# Designing a minibinder for an Arsenophonus acetyltransferase

How does a small helical protein hold on to a surface that mixes nonpolar side chains, acidic groups and exposed backbone? The first favor burial, while the others need partners to replace the water they lose. That is the problem at this site on an acetyltransferase from Arsenophonus, whose sequence here may be one domain of the protein. Every structure and outcome below is a model's prediction, and none is a laboratory measurement.

Target sequence: MLVRLALPTEAEKLVNIERSAATLFRQIPELAWVADEQGKSVNQHLEFIVDGDCWVAVEEQQLVGFIEVEVMDKALHIWELSVDSRWQRRGIGQSLLQQAIIQAKQLNCDHVTLTTFRDVAWNGAYYQKLGFTIIPAEKLTLPLQAILKREVAYGFIASSRCAMQYTV

Starting binder, 88 residues: QVTRERVLENLFAVADVFARRLAEEYKAKGAVPIDASALASELKAAIAASGDPAGVLTRFFSKYGDFTATRRERLERMVRRLREEEEQ

Backbone model:
């Protein structure tokens, strides 16, 4: 398995990986609608790729996962971590997270952050096993508060979402 | 050859992003509108005709001094990476 920066021509493949990963939500009745939502467009992935903010995992000469990040003050925020549904449970997500932690160290960030479904096995519980902790509401930074607010405006149930951090 | 064609396709994608970002900045500043699609097409034609495709892009970035310096630096870094990949 190789983890490297994405190339601009790979953006369409990321659309496909994102859709594949979202199909896992069909297993949860109240979240099955997530599997049918349109993810990021090719152009939205290109924005991350050309800025050097997207890493891909390559296995058997094919893209099997990606992670998209953005620096927010002293945190490196993970916007998306997706692994193809056929490649689950092979440490690909962990390898992509490790690359984000390496990048956060190189950028002198204090934390790696994300927002996720608190009570979904491949979300909150997964990140906790990898050393992320839930950020209490009173300790949320303004950028994280804004992200969670936008998720609610989009249609997410506020009590189902949380922000998490890994201390670098 | 195959490597050159792959590098050109990646540079075309960078040109598309540049043209879109420049048009957005001009619109935000109230400047004369830029047709992002037309600019991207001119850039791609210049890139395809050049013996130094990456150089065409970096010179074009410099031509638009109004373009936000941080966003320009990131595009230049991607172009540099694509040039280095071709050399390998």
């Amino acid at each position: 398995m190789l983890v490297r920066l994405a190339l601009p021509t790979e953006a369409e493949k990321l659309v496909n990986i994102e859709r594949s990963a979202a199909t896992l939500f069909r297993q949860i009745p109240e979240l099955a609608w997530v599997a049918d939502e349109q993810g990021k467009s090719v152009n939205q992935h290109l924005e991350f790729i050309v800025d050097g903010d997207c890493w891909v995992a390559v296995e058997e000469q094919q893209l099997v996962g990606f992670i998209e990040v953005e620096v927010m003050d002293k945190a490196l925020h993970i916007w998306e971590l997706s692994v193809d549904s056929r490649w689950q449970r092979r440490g690909i997500g962990q390898s992509l997270l490790q690359q984000a932690i390496i990048q956060a160290k190189q950028l002198n960030c204090d934390h790696v952050t994300l927002t996720t479904f608190r009570d979904v096995a491949w979300n909150g519980a997964y990140y906790q096993k990898l050393g992320f902790t839930i950020i209490p509401a009173e300790k949320l930074t303004l950028p994280l508060q804004a992200i969670l607010k936008r998720e609610v405006a989009y249609g997410f149930i506020a009590s189902s979402r949380c922000a998490m951090q890994y201390t670098v | 050859q195959v490597t050159r064609e792959r590098v050109l396709e990646n540079l075309f994608a960078v040109a598309d992003v540049f043209a879109r970002r420049l048009a957005e900045e001009y619109k935000a500043k109230g400047a004369v509108p830029i047709d992002a699609s037309a600019l991207a097409s001119e850039l791609k034609a210049a890139i395809a005709a050049s013996g130094d495709p990456a150089g065409v892009l970096t010179r074009f970035f410099s031509k638009y001094g109004d373009f936000t310096a941080t966003r320009r630096e990131r595009l230049e870094r991607m172009v540099r990476r694509l040039r280095e990949e071709e050399e390998q």

Binder helices 1 and 4 face the site. They meet a nonpolar patch formed by the target's Pro8, Leu46, Ile49 and Val50, bordered by its acidic Glu47, Asp51 and Asp53 and by its Leu5 to Leu7 stretch. All mutations are in the binder. Each mutant is built from and compared with the working design, the best so far.

## Mutant 1

Q: What happens on changing valine 17 to threonine and arginine 81 to histidine?

A: Predicted affinity is lower. On helix 1, Val17 packs against target Leu46 and Val50, whereas the more polar threonine keeps only Val50. On helix 4, His81 touches target Leu5 and Leu7 but lacks arginine's hydrogen bonds to the Leu5 and Ala6 backbone. Either loss could matter.

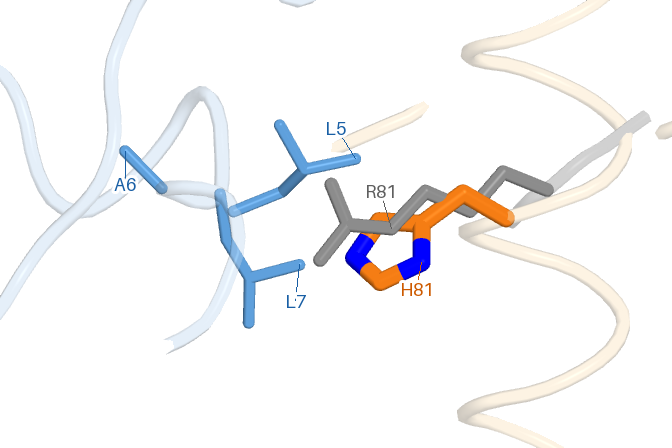
Arginine 81 to histidine beside target Leu5, Ala6 and Leu7, with the old side chain gray, the new one orange and the target blue. Dashes in these pictures mark polar contacts in a single prediction; some don't hold up in repeat predictions, and the text doesn't count them.

## Mutant 2

Q: What about arginine 21 to glutamate, with arginine 81 to tyrosine?

A: Again, predicted affinity falls. Arg21, on helix 1, forms salt bridges with target Glu47 and Asp51. Glutamate gives these up and probably repels Asp51. Tyr81 keeps the backbone bond to target Leu5 but loses the one to Ala6.

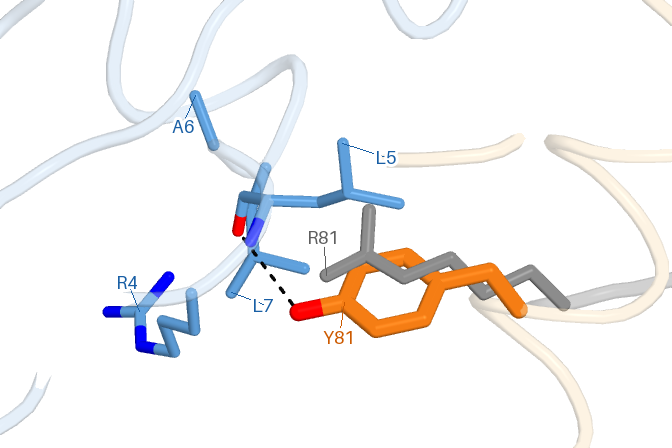
Arginine 81 to tyrosine near target Arg4, Leu5, Ala6 and Leu7.

## Mutant 3

Q: How does arginine 21 to isoleucine fare alongside alanine 38 to isoleucine?

A: Predicted affinity is far lower. Ile21 loses the salt bridges and makes no lasting contact, although binder Arg71 now pairs with target Asp51. Position 38, on helix 2, stays off the target, but added bulk there might disturb the fold.

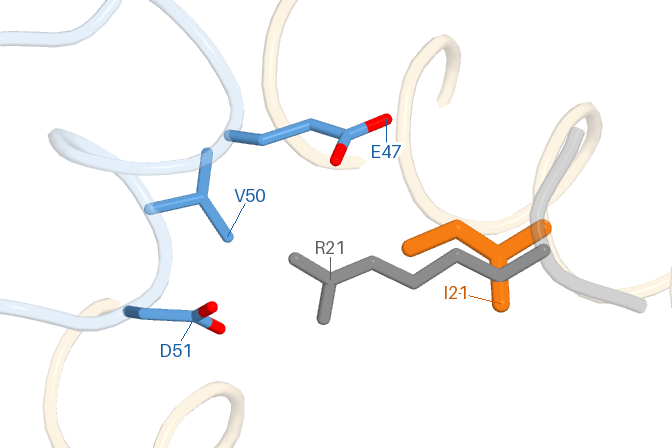
Arginine 21 to isoleucine near target Glu47, Val50 and Asp51.

## Mutant 4

Q: What follows from valine 7 to phenylalanine and glutamate 76 to leucine?

A: Predicted affinity rises, and this becomes the working design. Neither position, on helices 1 and 4 respectively, holds a target contact before or after. Binder Arg21 gains a hydrogen bond to the backbone of target Glu47. Better packing within the binder is possible, but the contacts leave the cause unclear.

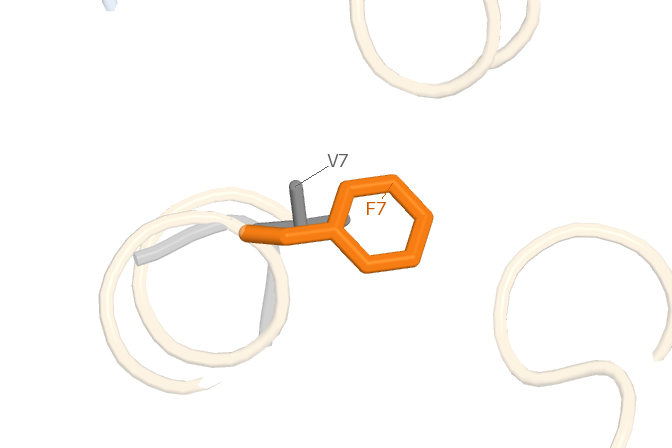
Valine 7 to phenylalanine, with no target residue near enough to draw.

## Mutant 5

Q: What do serine 50 to alanine and methionine 78 to glutamate do?

A: They bring much lower predicted affinity. Met78, on helix 4, rests against target Pro8, Ile49 and Val50, while Glu78 only grazes Arg4 and Leu7. The binder shifts, and its Arg74 loses packing on target Asp51 and a salt bridge to Asp53. Binder position 50 lies in a loop without target contact, so the cause is hard to assign.

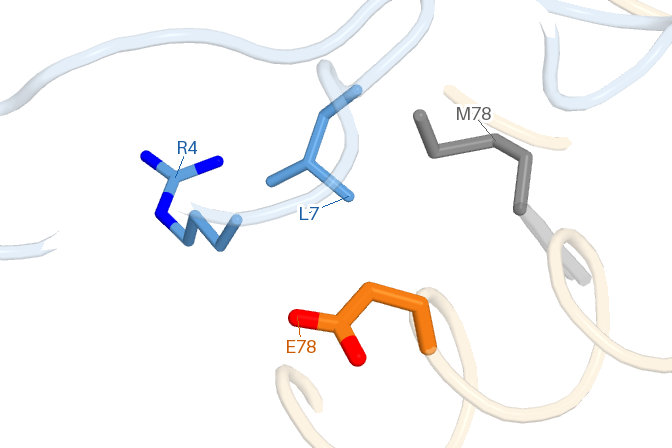
Methionine 78 to glutamate near target Arg4 and Leu7, with the old binder laid onto the new pose.

## Mutant 6

Q: Suppose we change asparagine 10 to histidine and leucine 75 to tryptophan?

A: Predicted affinity drops sharply. On helix 1, His10 keeps asparagine's packing on target Pro8 and Thr9 and its hydrogen bonds to Thr9, and adds Leu7. On helix 4, Trp75 still covers target Val50 and now bonds to Asp51. Binder Arg21 loses its new backbone bond, but the contacts hardly explain so large a fall. The bigger rings may fit poorly.

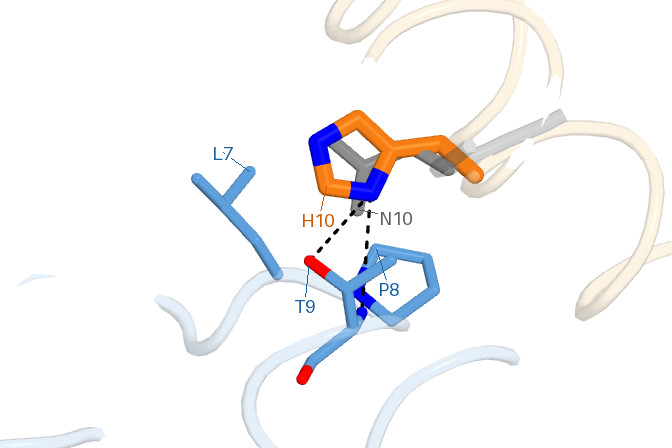
Asparagine 10 to histidine beside target Leu7, Pro8 and Thr9.

## Mutant 7

Q: What if methionine 78 to glutamate comes with glutamate 85 to leucine?

A: Predicted affinity is higher, and both mutations are kept. Glu78 retains only target Val50 of methionine's partners, and position 85, on helix 4, just brushes target Leu7 either way. Binder Arg81 loses its bond to the Leu5 backbone but also moves clear of the target's like-charged Arg4, which may help. Given mutant 5, the effect of Glu78 seems to depend on the accompanying mutation.

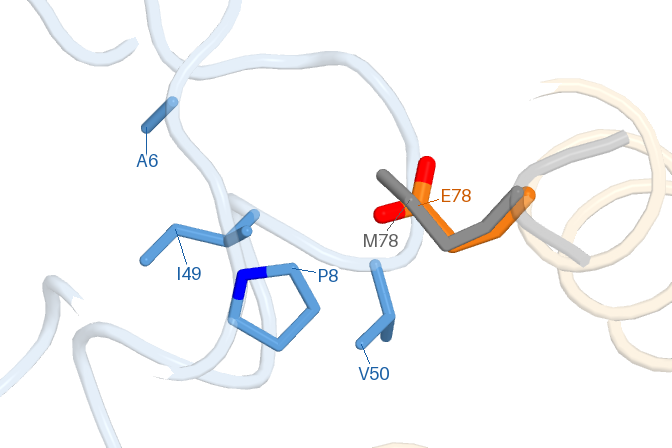
Methionine 78 to glutamate near target Ala6, Pro8, Ile49 and Val50.

## Mutant 8

Q: Where do valine 2 to isoleucine and arginine 81 to valine lead?

A: To far lower predicted affinity. Loop position 2 skims target Leu7 with either side chain. Val81 loses both the packing on target Leu5 and the bond to the Ala6 backbone, the likelier cause, since valine is short and its side chain cannot donate hydrogen bonds.

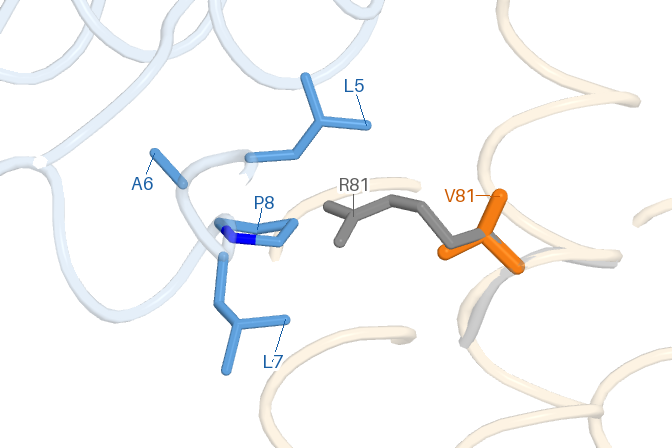
Arginine 81 to valine near target Leu5, Ala6, Leu7 and Pro8.

## Mutant 9

Q: What comes of alanine 13 to tyrosine and arginine 81 to tryptophan?

A: Predicted affinity plunges, and the model cannot place the binder reliably. Ala13, on helix 1, sits against target Leu46, where tyrosine may lack room. Arg81 is replaced too, so neither mutation can be singled out.

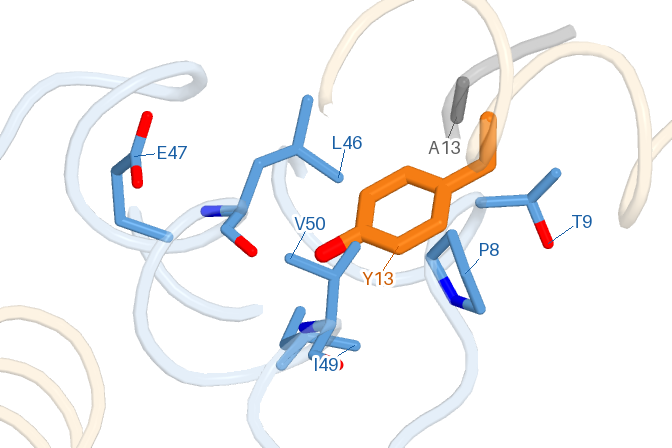
Alanine 13 to tyrosine, laid onto the earlier pose, near target Pro8, Leu46, Ile49 and Val50.

## Mutant 10

Q: And glutamate 9 to threonine, with arginine 81 to leucine?

A: Predicted affinity is much lower, with no trustworthy binding geometry. Glu9, on helix 1, only grazes target Thr9. Suspicion falls more on Leu81, whose side chain cannot bond to the target's backbone.

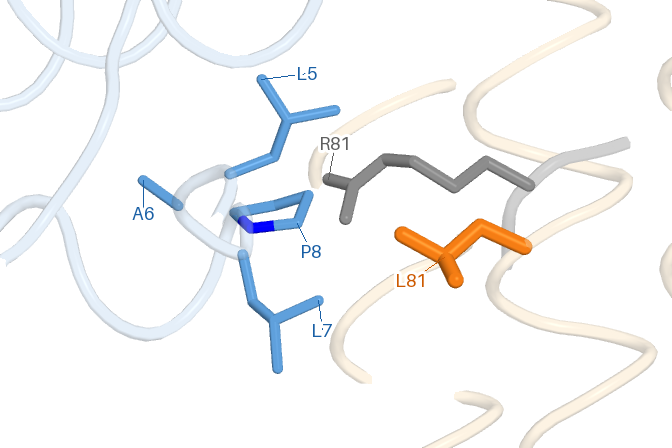
Arginine 81 to leucine near target Leu5, Ala6, Leu7 and Pro8.

## Mutant 11

Q: What is the effect of arginine 74 to glutamate and glutamate 78 to leucine?

A: The pair lowers predicted affinity. Arg74, on helix 4, bonds to the backbone of target Asp51 and pairs with Asp53. Glu74 loses both and puts acid beside acid. Leu78 adds packing on target Pro8, but binder Leu82 loses it, and Arg81 again nears target Arg4. Repulsion plausibly outweighs any gain.

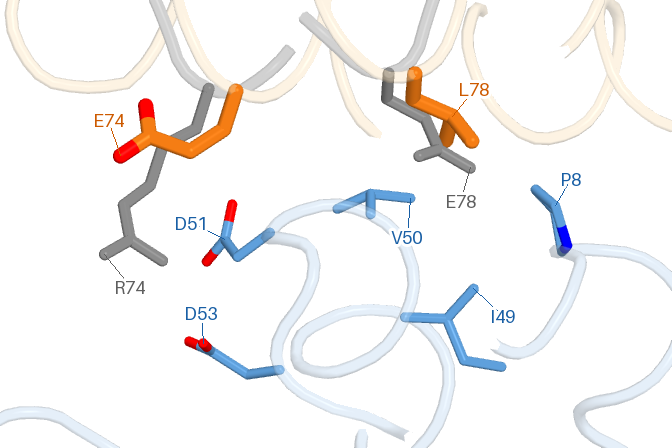
Arginine 74 to glutamate and glutamate 78 to leucine near target Pro8, Val50, Asp51 and Asp53.

## Mutant 12

Q: How about valine 2 to methionine and arginine 74 to lysine?

A: This mutant has higher predicted affinity and becomes the working design. The longer Met2 packs against target Leu7, which valine scarcely reaches. Lys74 stays positive and rests on target Asp51, though without arginine's hydrogen bond and salt bridge. The new nonpolar contact may supply the gain.

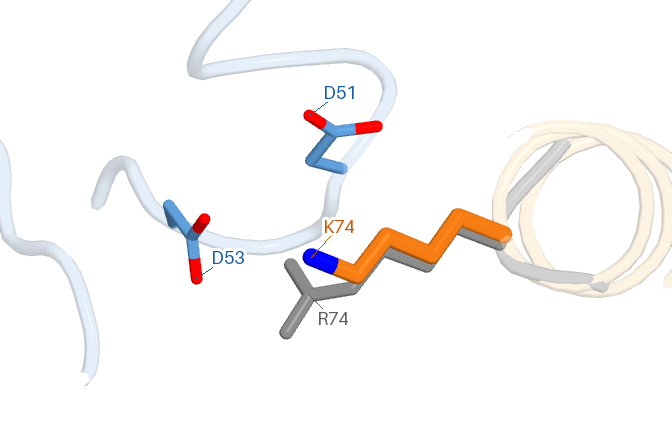
Arginine 74 to lysine beside target Asp51 and Asp53.

## Mutant 13

Q: What results from serine 37 to aspartate and arginine 83 to leucine?

A: Predicted affinity is essentially unchanged, so the working design stands. These positions, on helices 2 and 4, make no lasting target contact in either form.

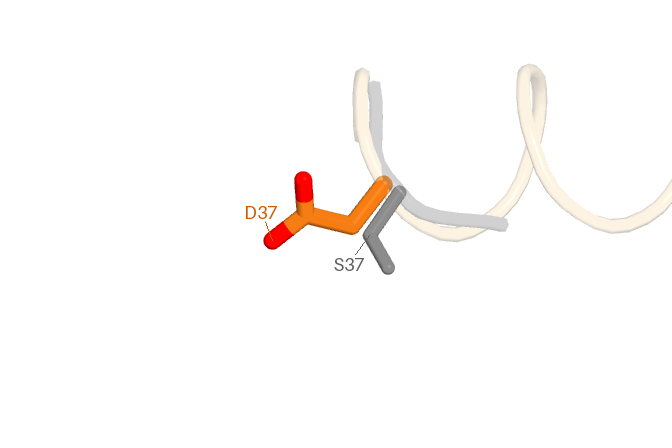
Serine 37 to aspartate, with no target residue near enough to draw.

## Mutant 14

Q: What if we change lysine 74 to tryptophan and arginine 81 to phenylalanine?

A: Predicted affinity falls steeply, and the binder's placement becomes uncertain. The rings remove a positive charge beside target Asp51 and a hydrogen bond donor to the target's Ala6 backbone. Either could be responsible.

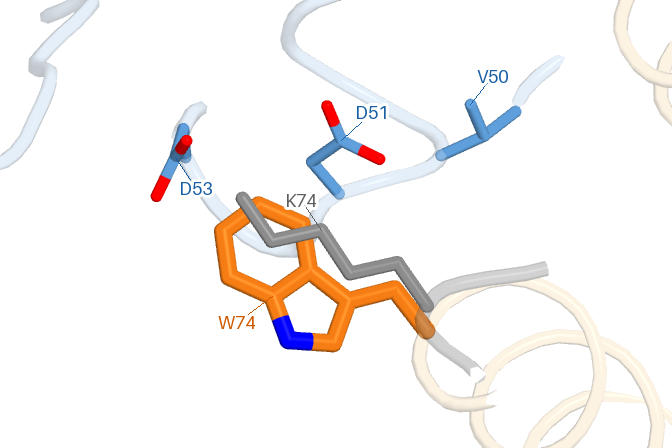
Lysine 74 to tryptophan near target Val50, Asp51 and Asp53.

## Mutant 15

Q: What do valine 32 to alanine and lysine 74 to arginine bring?

A: About the same predicted affinity, and neither is kept. Loop position 32 stays off the target. Arg74 adds a salt bridge to target Asp51 without evident benefit, suggesting that either positive residue serves.

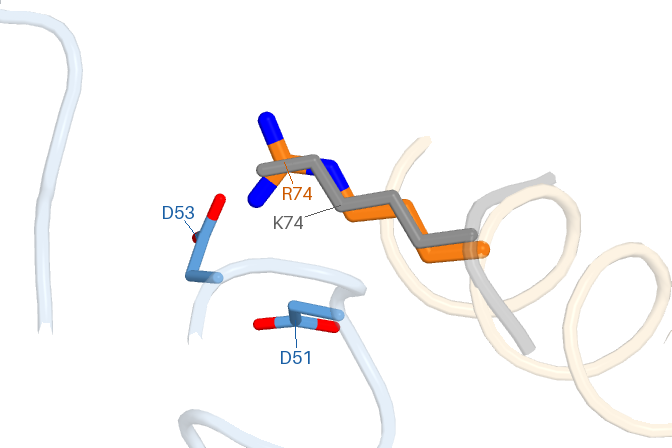
Lysine 74 to arginine beside target Asp51 and Asp53.

## Mutant 16

Q: How does the binder respond to asparagine 10 to phenylalanine and alanine 13 to tryptophan?

A: With far lower predicted affinity and no dependable pose. Phenylalanine cannot replace Asn10's side-chain hydrogen bonding to target Thr9. Tryptophan may crowd target Pro8, where Ala13 packs in the working design.

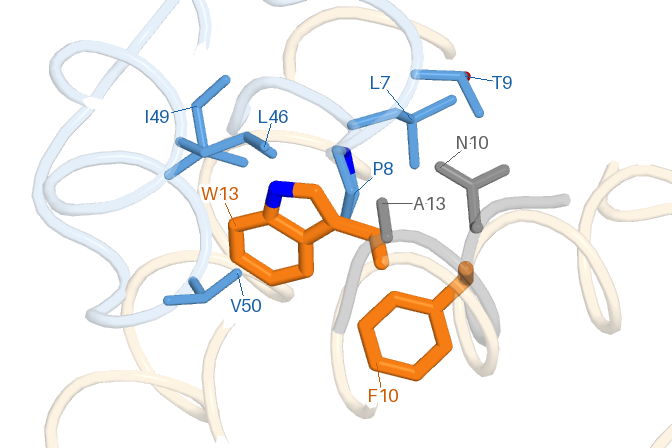
Asparagine 10 to phenylalanine and alanine 13 to tryptophan, laid onto the earlier pose, near target Pro8, Thr9 and Leu46.

## Mutant 17

Q: What happens with asparagine 10 to arginine and arginine 81 to phenylalanine?

A: Predicted affinity is much lower, and the model finds no convincing fit. Arg10 can donate hydrogen bonds but may be too long for asparagine's place beside target Pro8 and Thr9. Phe81 also lacks a donor for the target's Ala6 backbone.

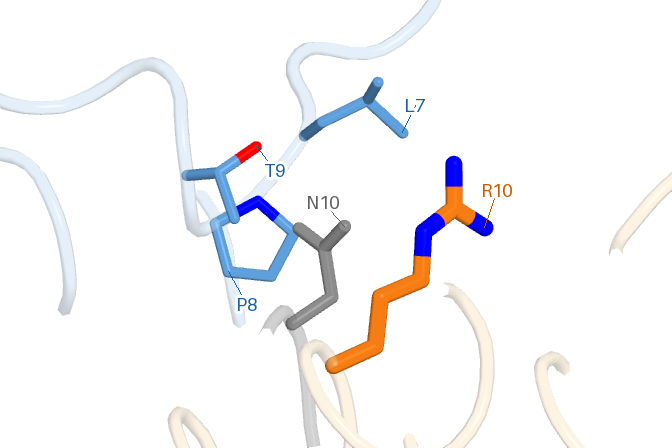
Asparagine 10 to arginine beside target Leu7, Pro8 and Thr9.

## The resulting design

The best design is mutant 12, with a confidently modelled interface and far higher predicted affinity than the start. It carries valine 2 to methionine, valine 7 to phenylalanine, arginine 74 to lysine, glutamate 76 to leucine, methionine 78 to glutamate and glutamate 85 to leucine.

Final sequence: QMTRERFLENLFAVADVFARRLAEEYKAKGAVPIDASALASELKAAIAASGDPAGVLTRFFSKYGDFTATRREKLLREVRRLRELEEQ

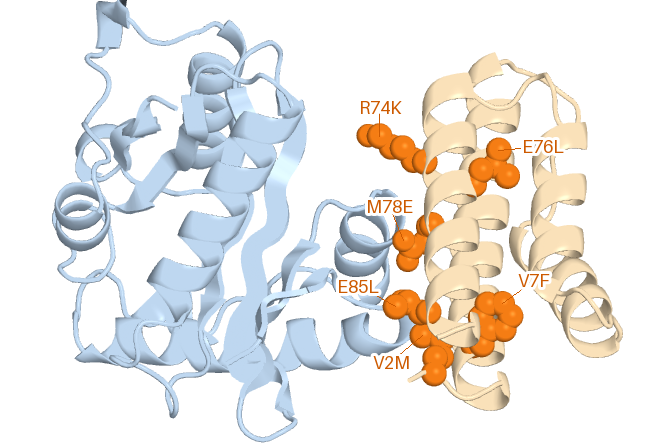
The whole final complex, target pale blue and binder pale orange, with side chains that differ from the start as orange spheres.

## What this target wants

Because the mutations come in pairs, preferences at single positions are inferences. The predictions favor compact nonpolar cover for the central patch: binder Ala13 and Leu82 on target Pro8, Val17 on Leu46 and Val50, and Leu75 on Val50. Methionine at binder position 2 extends that cover to target Leu7, and position 78 can meet Val50 with methionine or, in some contexts, glutamate.

Along the acidic edge, they favor positive side chains: binder Arg20 and Arg21 toward target Glu47, and Arg21, Arg77 and lysine or arginine at 74 toward Asp51. They also favor keeping two hydrogen-bonding anchors, the small Asn10 at target Thr9 and the long Arg81 at the target's Ala6 backbone.

The predictions argue against acids at binder positions 21 and 74, bulky side chains at 10, 13 and 75, and replacing Arg81, since every mutant lacking it has lower predicted affinity.